Q: The target is a putative tRNA (cytidine(34)-2'-O)-methyltransferase from Bacillota.

Target sequence: MLNIVLVNPEIPQNTGNIARTCAATGAKLHLIKPLGFELSDKYLKRAGLDYWHLMTYEVHENWEDFLSKNPGACLHYATTKAPHAYCEVAYGPDDYIVFGRETKGLDEDLLARNYDRCIRIPMRHDARSLNLSNSVAIVLYEALRQQDFPGLEAQGRLHHTRPEGPEWKDYV

Starting minibinder: VSLYPDDPSDERAEALADALRDTLDDADEIVEYFEMVGYSPRQARRVLRRMLRATRRDPRLRELRRRMRAALRALARQ

In silico complex, binder last:
């Protein structure tokens, strides 16, 4: 089970979108306090009742509490300051991908101590940072791709229209 | 100290406005954001005024400022 870790998330709509992504993929969501919002049954229901029963999540009092409960975790730190592209890194089936708060990202002291484990999404030189929920989806789906999308449905079908295409056999 | 005090610095207000720009599409979503973070309408209006001031010269945030002004009006009716 892959793990998404949000350190001090600030915008509840982003966390809600990320929770939806975690529910759809079977990833576990970790929230590291302090949060910029209240986590109540009221807000969970407003974010979508259908998603929360499908997901696993845990709230941690601080970073040290998270580390103490997850000894030996293989951590990847998402930051635009990283020396590696996210797709150059090998992801294990139980790895942790760590994201910072929307306004400031991850603490630079944490990043400096773990710099070789930092990953970035390639962007144009002058591009602004991506929305947090988009960044999570991009990196999580690379990690899932490397695991061959375990337990995920990879094929669908048209409901009302037959697909168009060449009526020829594969010649391989 | 709260991550989002009801009278943030200009730097914090600008950072919050920038982060909300990519997440929230209209005034109703901005109002919902402040409700979900536990702000009263009065606290939310104070923060919105600060964000409008901090972003007043950024042309990239013109549409966001329009939405924030609409949210400010909506909160004044509560």
């Amino acid at each position: 089970m892959l793990n998404i870790v949000l350190v001090n998330p600030e915008i509840p709509q982003n966390t809600g979108n990320i929770a939806r992504t975690c529910a759809a993929t079977g990833a576990k969501l970790h929230l590291i306090k302090p949060l910029g919002f209240e986590l109540s049954d009221k807000y969970l229901k407003r974010a979508g009742l259908d998603y929360w029963h499908l997901m696993t999540y845990e709230v941690h009092e601080n970073w040290e509490d998270f580390l103490s409960k997850n000894p030996g975790a293989c951590l990847h730190y998402a930051t635009t300051k990283a020396p590696h592209a996210y797709c150059e890194v090998a992801y294990g089936p139980d790895d942790y991908i760590v994201f910072g708060r929307e306004t400031k990202g991850l603490d630079e002291d944490l990043l400096a101590r773990n710099y070789d484990r930092c990953i970035r999404i390639p962007m144009r030189h002058d591009a602004r940072s991506l929305n947090l929920s988009n960044s999570v989806a991009i990196v999580l789906y690379e990690a899932l791709r490397q695991q061959d999308f375990p337990g995920l449905e990879a094929q669908g079908r048209l409901h009302h229209t037959r697909p168009e295409g060449p009526e020829w056999k594969d010649y391989v | 100290v709260s991550l989002y005090p009801d009278d943030p610095s200009d730097e914090r207000a600008e950072a919050l406005a920038d982060a909300l720009r990519d997440t929230l599409d209209d005034a109703d979503e901005i109002v919902e954001y402040f409700e979900m973070v536990g702000y009263s309408p009065r606290q939310a209006r104070r923060v919105l005024r600060r964000m409008l001031r901090a972003t007043r010269r950024d042309p990239r945030l013109r549409e966001l400022r329009r939405r924030m002004r609409a949210a400010l009006r909506a909160l004044a009716r509560q």

All structures here are predicted, and every verdict on binding is computed from them rather than measured.

The first mutant combines L16H, L24Y, E29L and Y33K in the binder. L16 grazes the target's T103, L24 and E29 contact its Q13, and Y33 rests on its I11 and P12. What happens?

A: A much weaker binder is expected, with no reliable placement on the target. Putting lysine against a nonpolar patch may hurt, but the swaps cannot be judged separately.

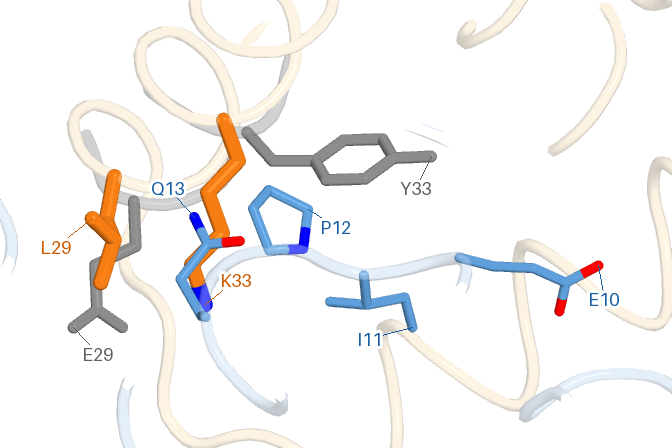
Y33K and E29L are overlaid on the earlier pose near target residues E10 to Q13, with old side chains gray, new ones orange and the target blue. Throughout, dashed lines are the polar contacts of just the one model drawn; the description keeps to bonds found in a majority of the models.

Q: What about R12Y alone? This helix 1 arginine sits near a like charge, the target's K104.

A: This mutant is also expected to be a far weaker binder, and its position is uncertain. The contacts do not explain why removing an apparent repulsion costs so much.

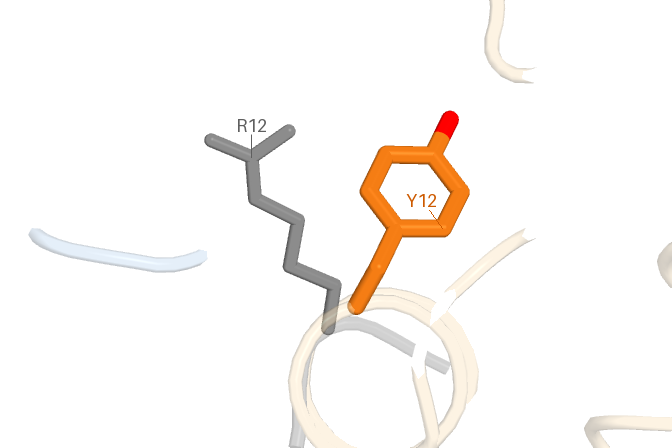
R12Y is shown on the earlier pose, with no target residue near enough to draw.

Q: In helix 2, M36 lies against the target's P12 and Y43. How does M36Q fare?

A: The prediction is a weaker binder. Glutamine keeps those contacts, while the binder's L3 loses the target's P34. A polar amide probably suits these rings less well than methionine does.

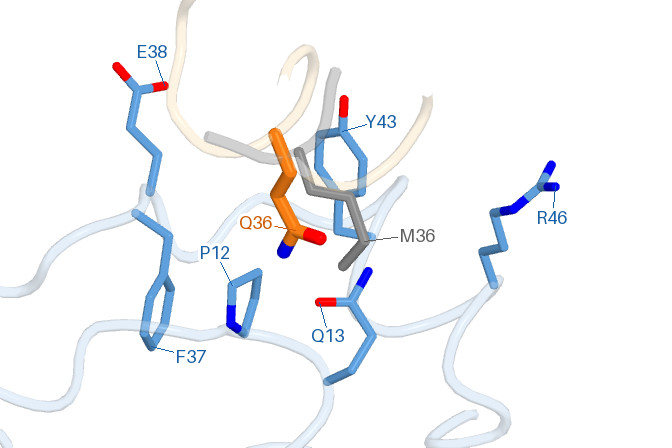
M36Q appears with target residues including P12, Y43 and R46.

Q: A19, in helix 1, touches the target's E102. What does A19W do?

A: It is expected to make a much weaker binder, with no dependable bound arrangement. There may be too little room for tryptophan between the helix and the target's loop.

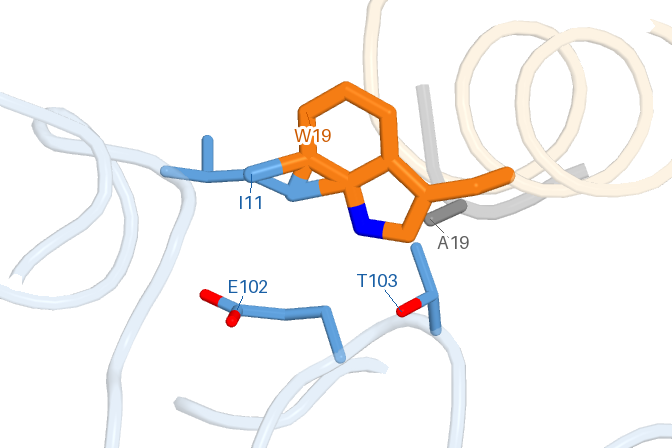
A19W is shown beside the target's I11, E102 and T103.

Q: And D18T, where the helix 1 aspartate forms a salt bridge with the target's R128?

A: Predicted binding is about the same, so the starting design remains the current lead. Threonine finds no lasting partner, which suggests the bridge contributes little.

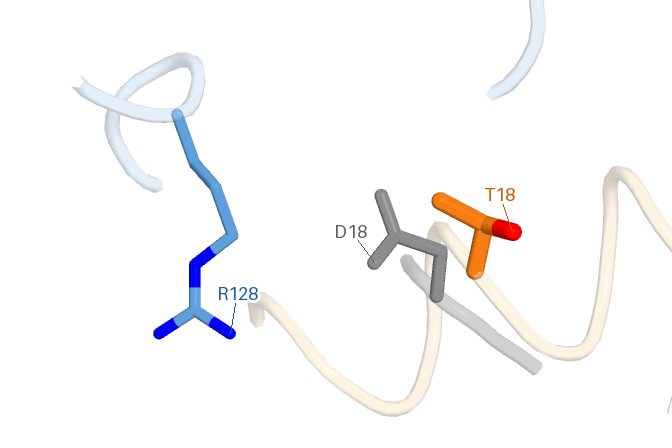
D18T is drawn with the target's R128.

Q: V37, in helix 2, sits against the target's P12. What comes of V37A?

A: This mutant is expected to be a stronger binder and becomes the current lead. Alanine only brushes the target's G36 and F37. Elsewhere, the binder's R12 gains a salt bridge to target E10 and a hydrogen bond to target T103, and its M36 forms a backbone-to-backbone hydrogen bond with target E38. The smaller side chain may let the binder settle more closely.

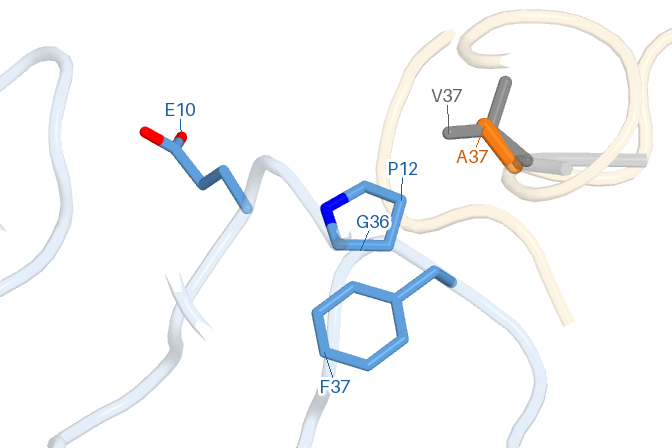
V37A is shown among the target's E10, P12, G36 and F37.

Q: Next come Y4L, L20Y, L24V and E32K together. Y4 lies on the target's E10 and G36, L20 on its I11 and L24 on its Q13, which E32 also grazes. What is the result?

A: The expectation is a far weaker binder, without a convincing docked position. Tyrosine might crowd the target's I11, or lysine repel its R46, but neither effect is isolated.

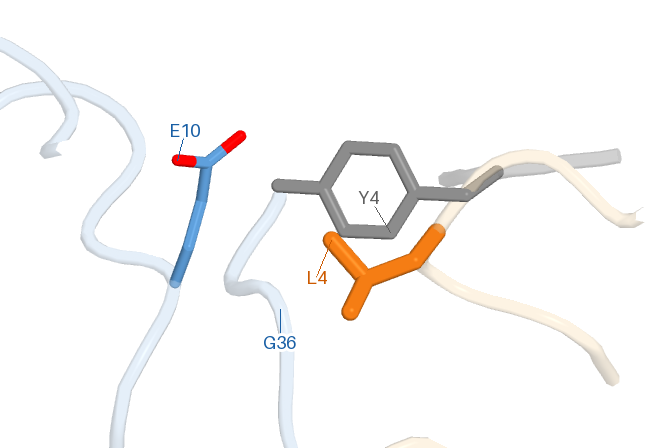
Y4L appears beside the target's E10 and G36.

Q: M36 now contacts the target's P12, Q13, Y43 and A47, besides bonding to its E38 backbone. How about M36E?

A: It is expected to be a weaker binder. Glutamate keeps the target's P12, and both it and the binder's E32 form salt bridges with target R46. These apparently fail to repay the lost packing and backbone bond.

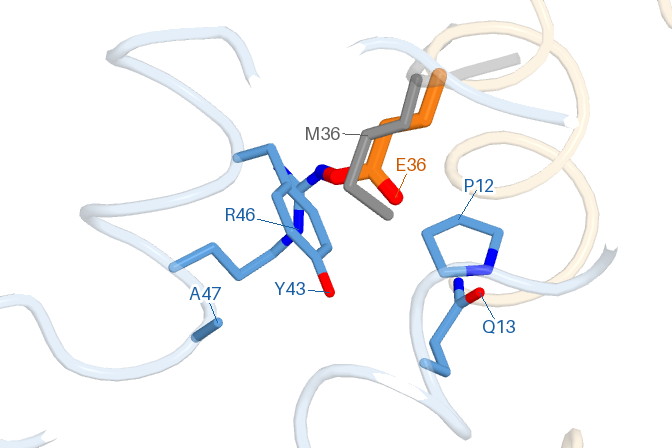
M36E is drawn with the target's P12, Q13, Y43, R46 and A47.

Q: T23, in helix 1, touches the target's I11 and N14 and hydrogen-bonds to its N14 and N131. What does T23S give?

A: A stronger binder is predicted, so T23S joins V37A in the current lead. Serine retains the I11 contact and the N14 bond, though not the bond to N131. Dropping the methyl group may ease a tight fit.

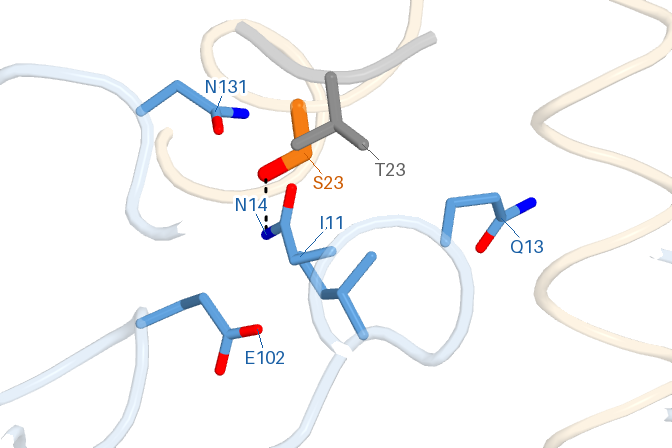
T23S is shown with target residues including I11, N14 and N131.

Q: What about L3A, in the binder's opening loop, where leucine rests on the target's G36?

A: Expected binding is essentially unchanged, and the swap is not kept. Alanine makes no persistent contact, so this packing seems dispensable.

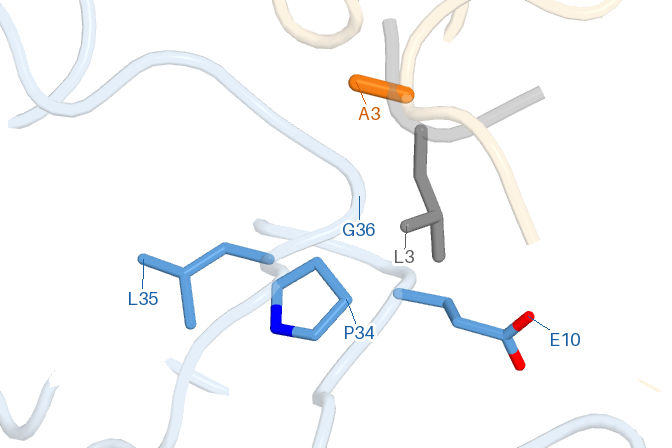
L3A appears near the target's E10, P34, L35 and G36.

Q: How does R12Y do in the current lead, where arginine pairs with the target's E10 and hydrogen-bonds to its T103?

A: The mutant is expected to be a weaker binder. Tyrosine merely skims those residues, and the binder's M36 loses the target's A47. A neutral ring presumably cannot replace the charge pairing.

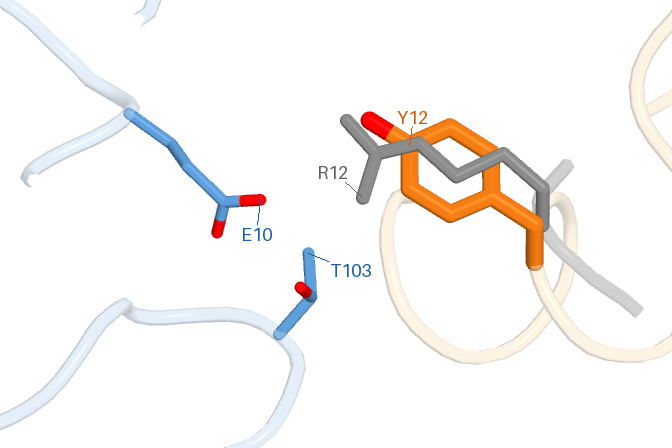
R12Y is drawn with the target's E10 and T103.

Q: Consider A15P, R21P, S23V and M36E. A15 touches the target's T103, R21 its R128, S23 its I11 and N14, and M36 its P12, E38, Y43 and A47. What follows?

A: A far weaker binder is expected, and it cannot be placed with confidence. Prolines lack the backbone NH that a helix uses, so they may disrupt helix 1, though the other swaps could contribute.

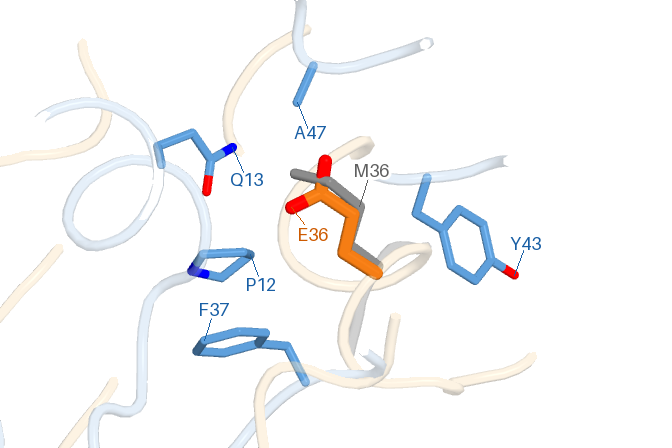
M36E is overlaid on the earlier pose near target residues including P12, Y43 and A47.

Q: And Y4E, A19V, E29D and A37V? Y4 hydrogen-bonds to the target's E10, A19 touches its E102, E29 has a backbone hydrogen bond with its Q13, and A37 brushes its G36 and F37.

A: This combination is predicted to be a much weaker binder. V19 meets the target's I11, E102 and T103, V37 meets its P12 and F37, and D29 keeps the backbone bond. However, E4 has no stable contact, and the binder's L3 and R12 lose their interactions. Extra bulk may push the binder out of position, consistent with the earlier V37A result.

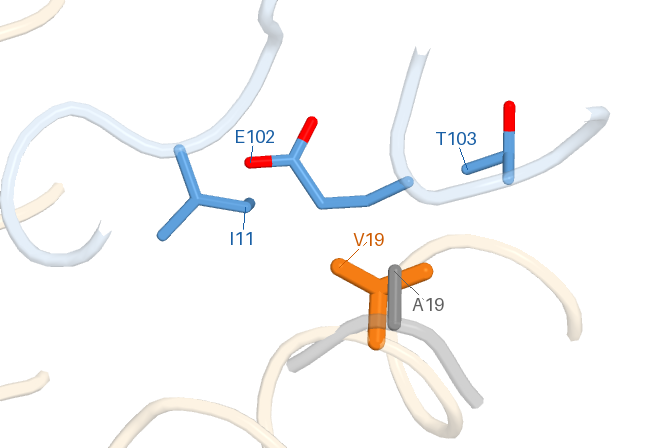
A19V is shown beside the target's I11, E102 and T103.

Q: What about L20F, E32L, M36E and L64V? L20 rests on the target's I11, E32 grazes its Q13 and R46, and M36 contacts its P12, E38, Y43 and A47. L64, in helix 4, has no regular target partner.

A: Together they are expected to make a stronger binder, and all enter the current lead. L32 lies against the target's R46. E36 forms a salt bridge with that arginine while keeping the P12 and Y43 packing and the E38 backbone bond. F20 only skims I11, and V64 stays out of contact.

The binder's E29 also gains a hydrogen bond to target Q13, and its E35 shifts its salt bridge from target R46 to K42. Since M36E alone was unfavorable, its value may depend on its neighbors, perhaps on having fewer acids compete for R46.

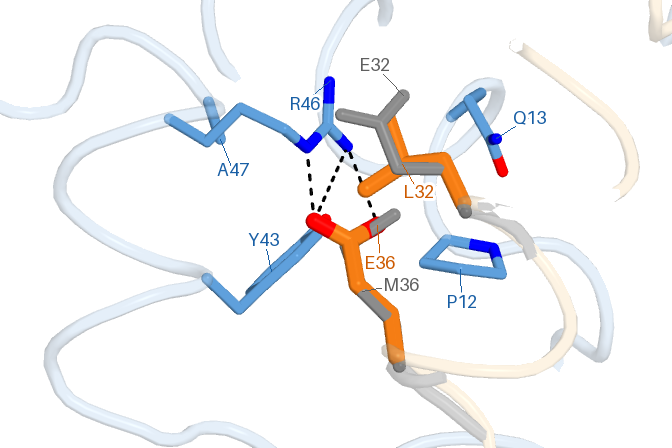
M36E and E32L appear with the target's P12, Q13, Y43, R46 and A47.

Q: Now take A19N, S23L, E29T and A37R. A19 lightly touches the target's I11, E102 and T103, S23 contacts its I11 and N14, E29 bonds to its Q13, and A37 grazes its G36 and F37. How does that fare?

A: It is expected to be a far weaker binder, with no trustworthy pose. Crowding is plausible, since positions 23 and 37 each favored a smaller residue earlier.

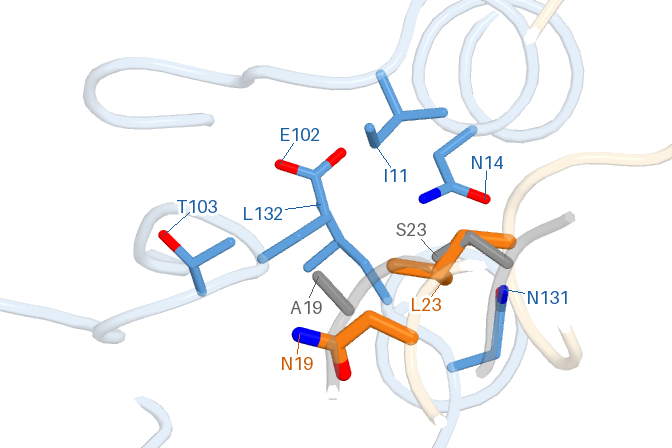
S23L and A19N are drawn with target residues including I11, N14, E102 and N131.

Q: L32 lies against the target's R46. What if L32E alone restores the glutamate?

A: A weaker binder is expected. Glutamate still touches R46 and even adds a salt bridge, but the binder's E29 loses a hydrogen bond to target Q13. This isolates a preference for leucine here, possibly because it avoids clustering negative charge beside the binder's E36.

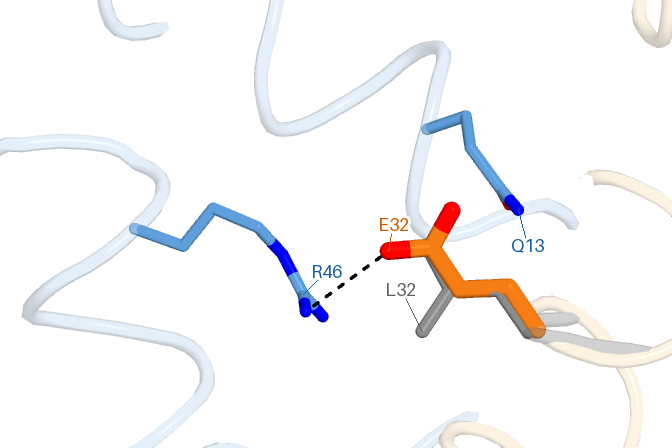
L32E is shown with the target's Q13 and R46.

Q: Another mutant carries A19N, S23L, Y33M and E35A. A19 skims the target's I11, E102 and T103, S23 contacts its I11 and N14, Y33 covers its I11 and P12, and E35 pairs with its K42. What is predicted?

A: A much weaker binder, whose placement is unresolved. The recurrence of A19N and S23L casts suspicion on them, but losing the aromatic ring or the salt bridge could matter too.

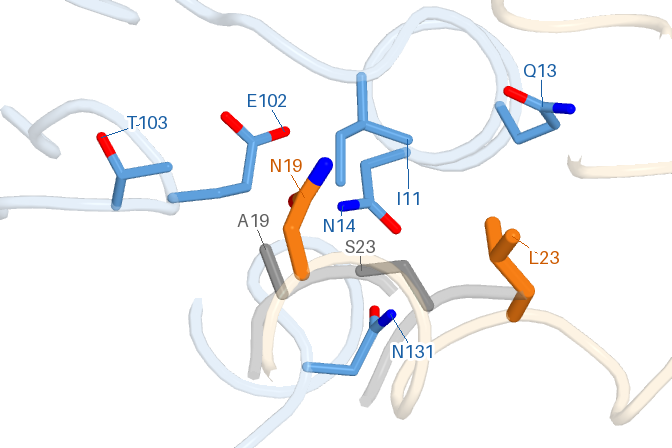
A19N and S23L are overlaid on the earlier pose near target residues including I11, N14 and E102.

Q: How about R21L, D22N, E29L and L32V? R21 has no steady partner, D22 has a backbone hydrogen bond with the target's N131, E29 bonds to its Q13, and L32 touches its R46.

A: This mutant is expected to be a far weaker binder, and no reliable complex emerges. Leucine's side chain cannot hydrogen-bond to Q13, which is one possible cause among several.

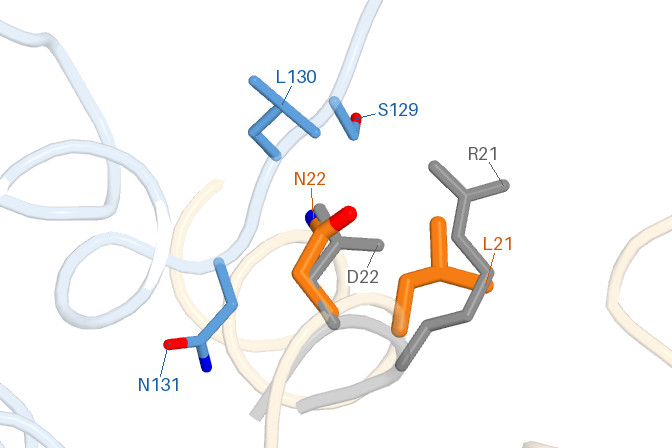
D22N and R21L are laid onto the earlier pose beside the target's S129, L130 and N131.

Q: Which design comes out best overall?

A: The one carrying L20F, T23S, E32L, M36E, V37A and L64V. It is expected to be a much stronger binder than the starting design, and its interface is predicted with confidence.

Final sequence: VSLYPDDPSDERAEALADAFRDSLDDADEIVLYFEEAGYSPRQARRVLRRMLRATRRDPRLREVRRRMRAALRALARQ

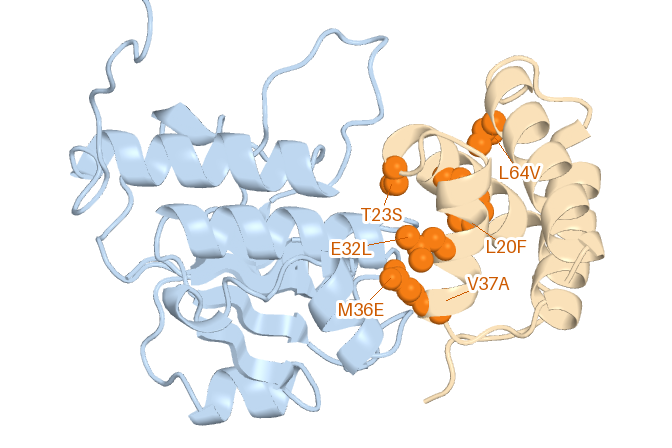
The whole final complex shows the target in pale blue and the binder in pale orange, with side chains that differ from the start as orange spheres.

Q: What does this target want from a binder?

A: The predictions favor a close fit along the target's E10 to N14. On the binder, that means arginine at 12 to pair with E10, a small serine at 23 to bond with N14, and alanine rather than valine at 37. The binder's Y33 covers I11 and P12, and its E29 bonds to Q13, though neither is swapped alone. Facing the target's Y43 and R46, the favored pairing is leucine at 32 with glutamate at 36. When 32 is glutamate, methionine at 36 does better than glutamate or glutamine.

The predictions disfavor tryptophan at 19 and tyrosine at 12. Less directly, they argue against large residues at 23 or 37 and prolines in helix 1. The binder's L3 and D18 appear more forgiving, and an added salt bridge is no sure gain when it costs packing or hydrogen bonds.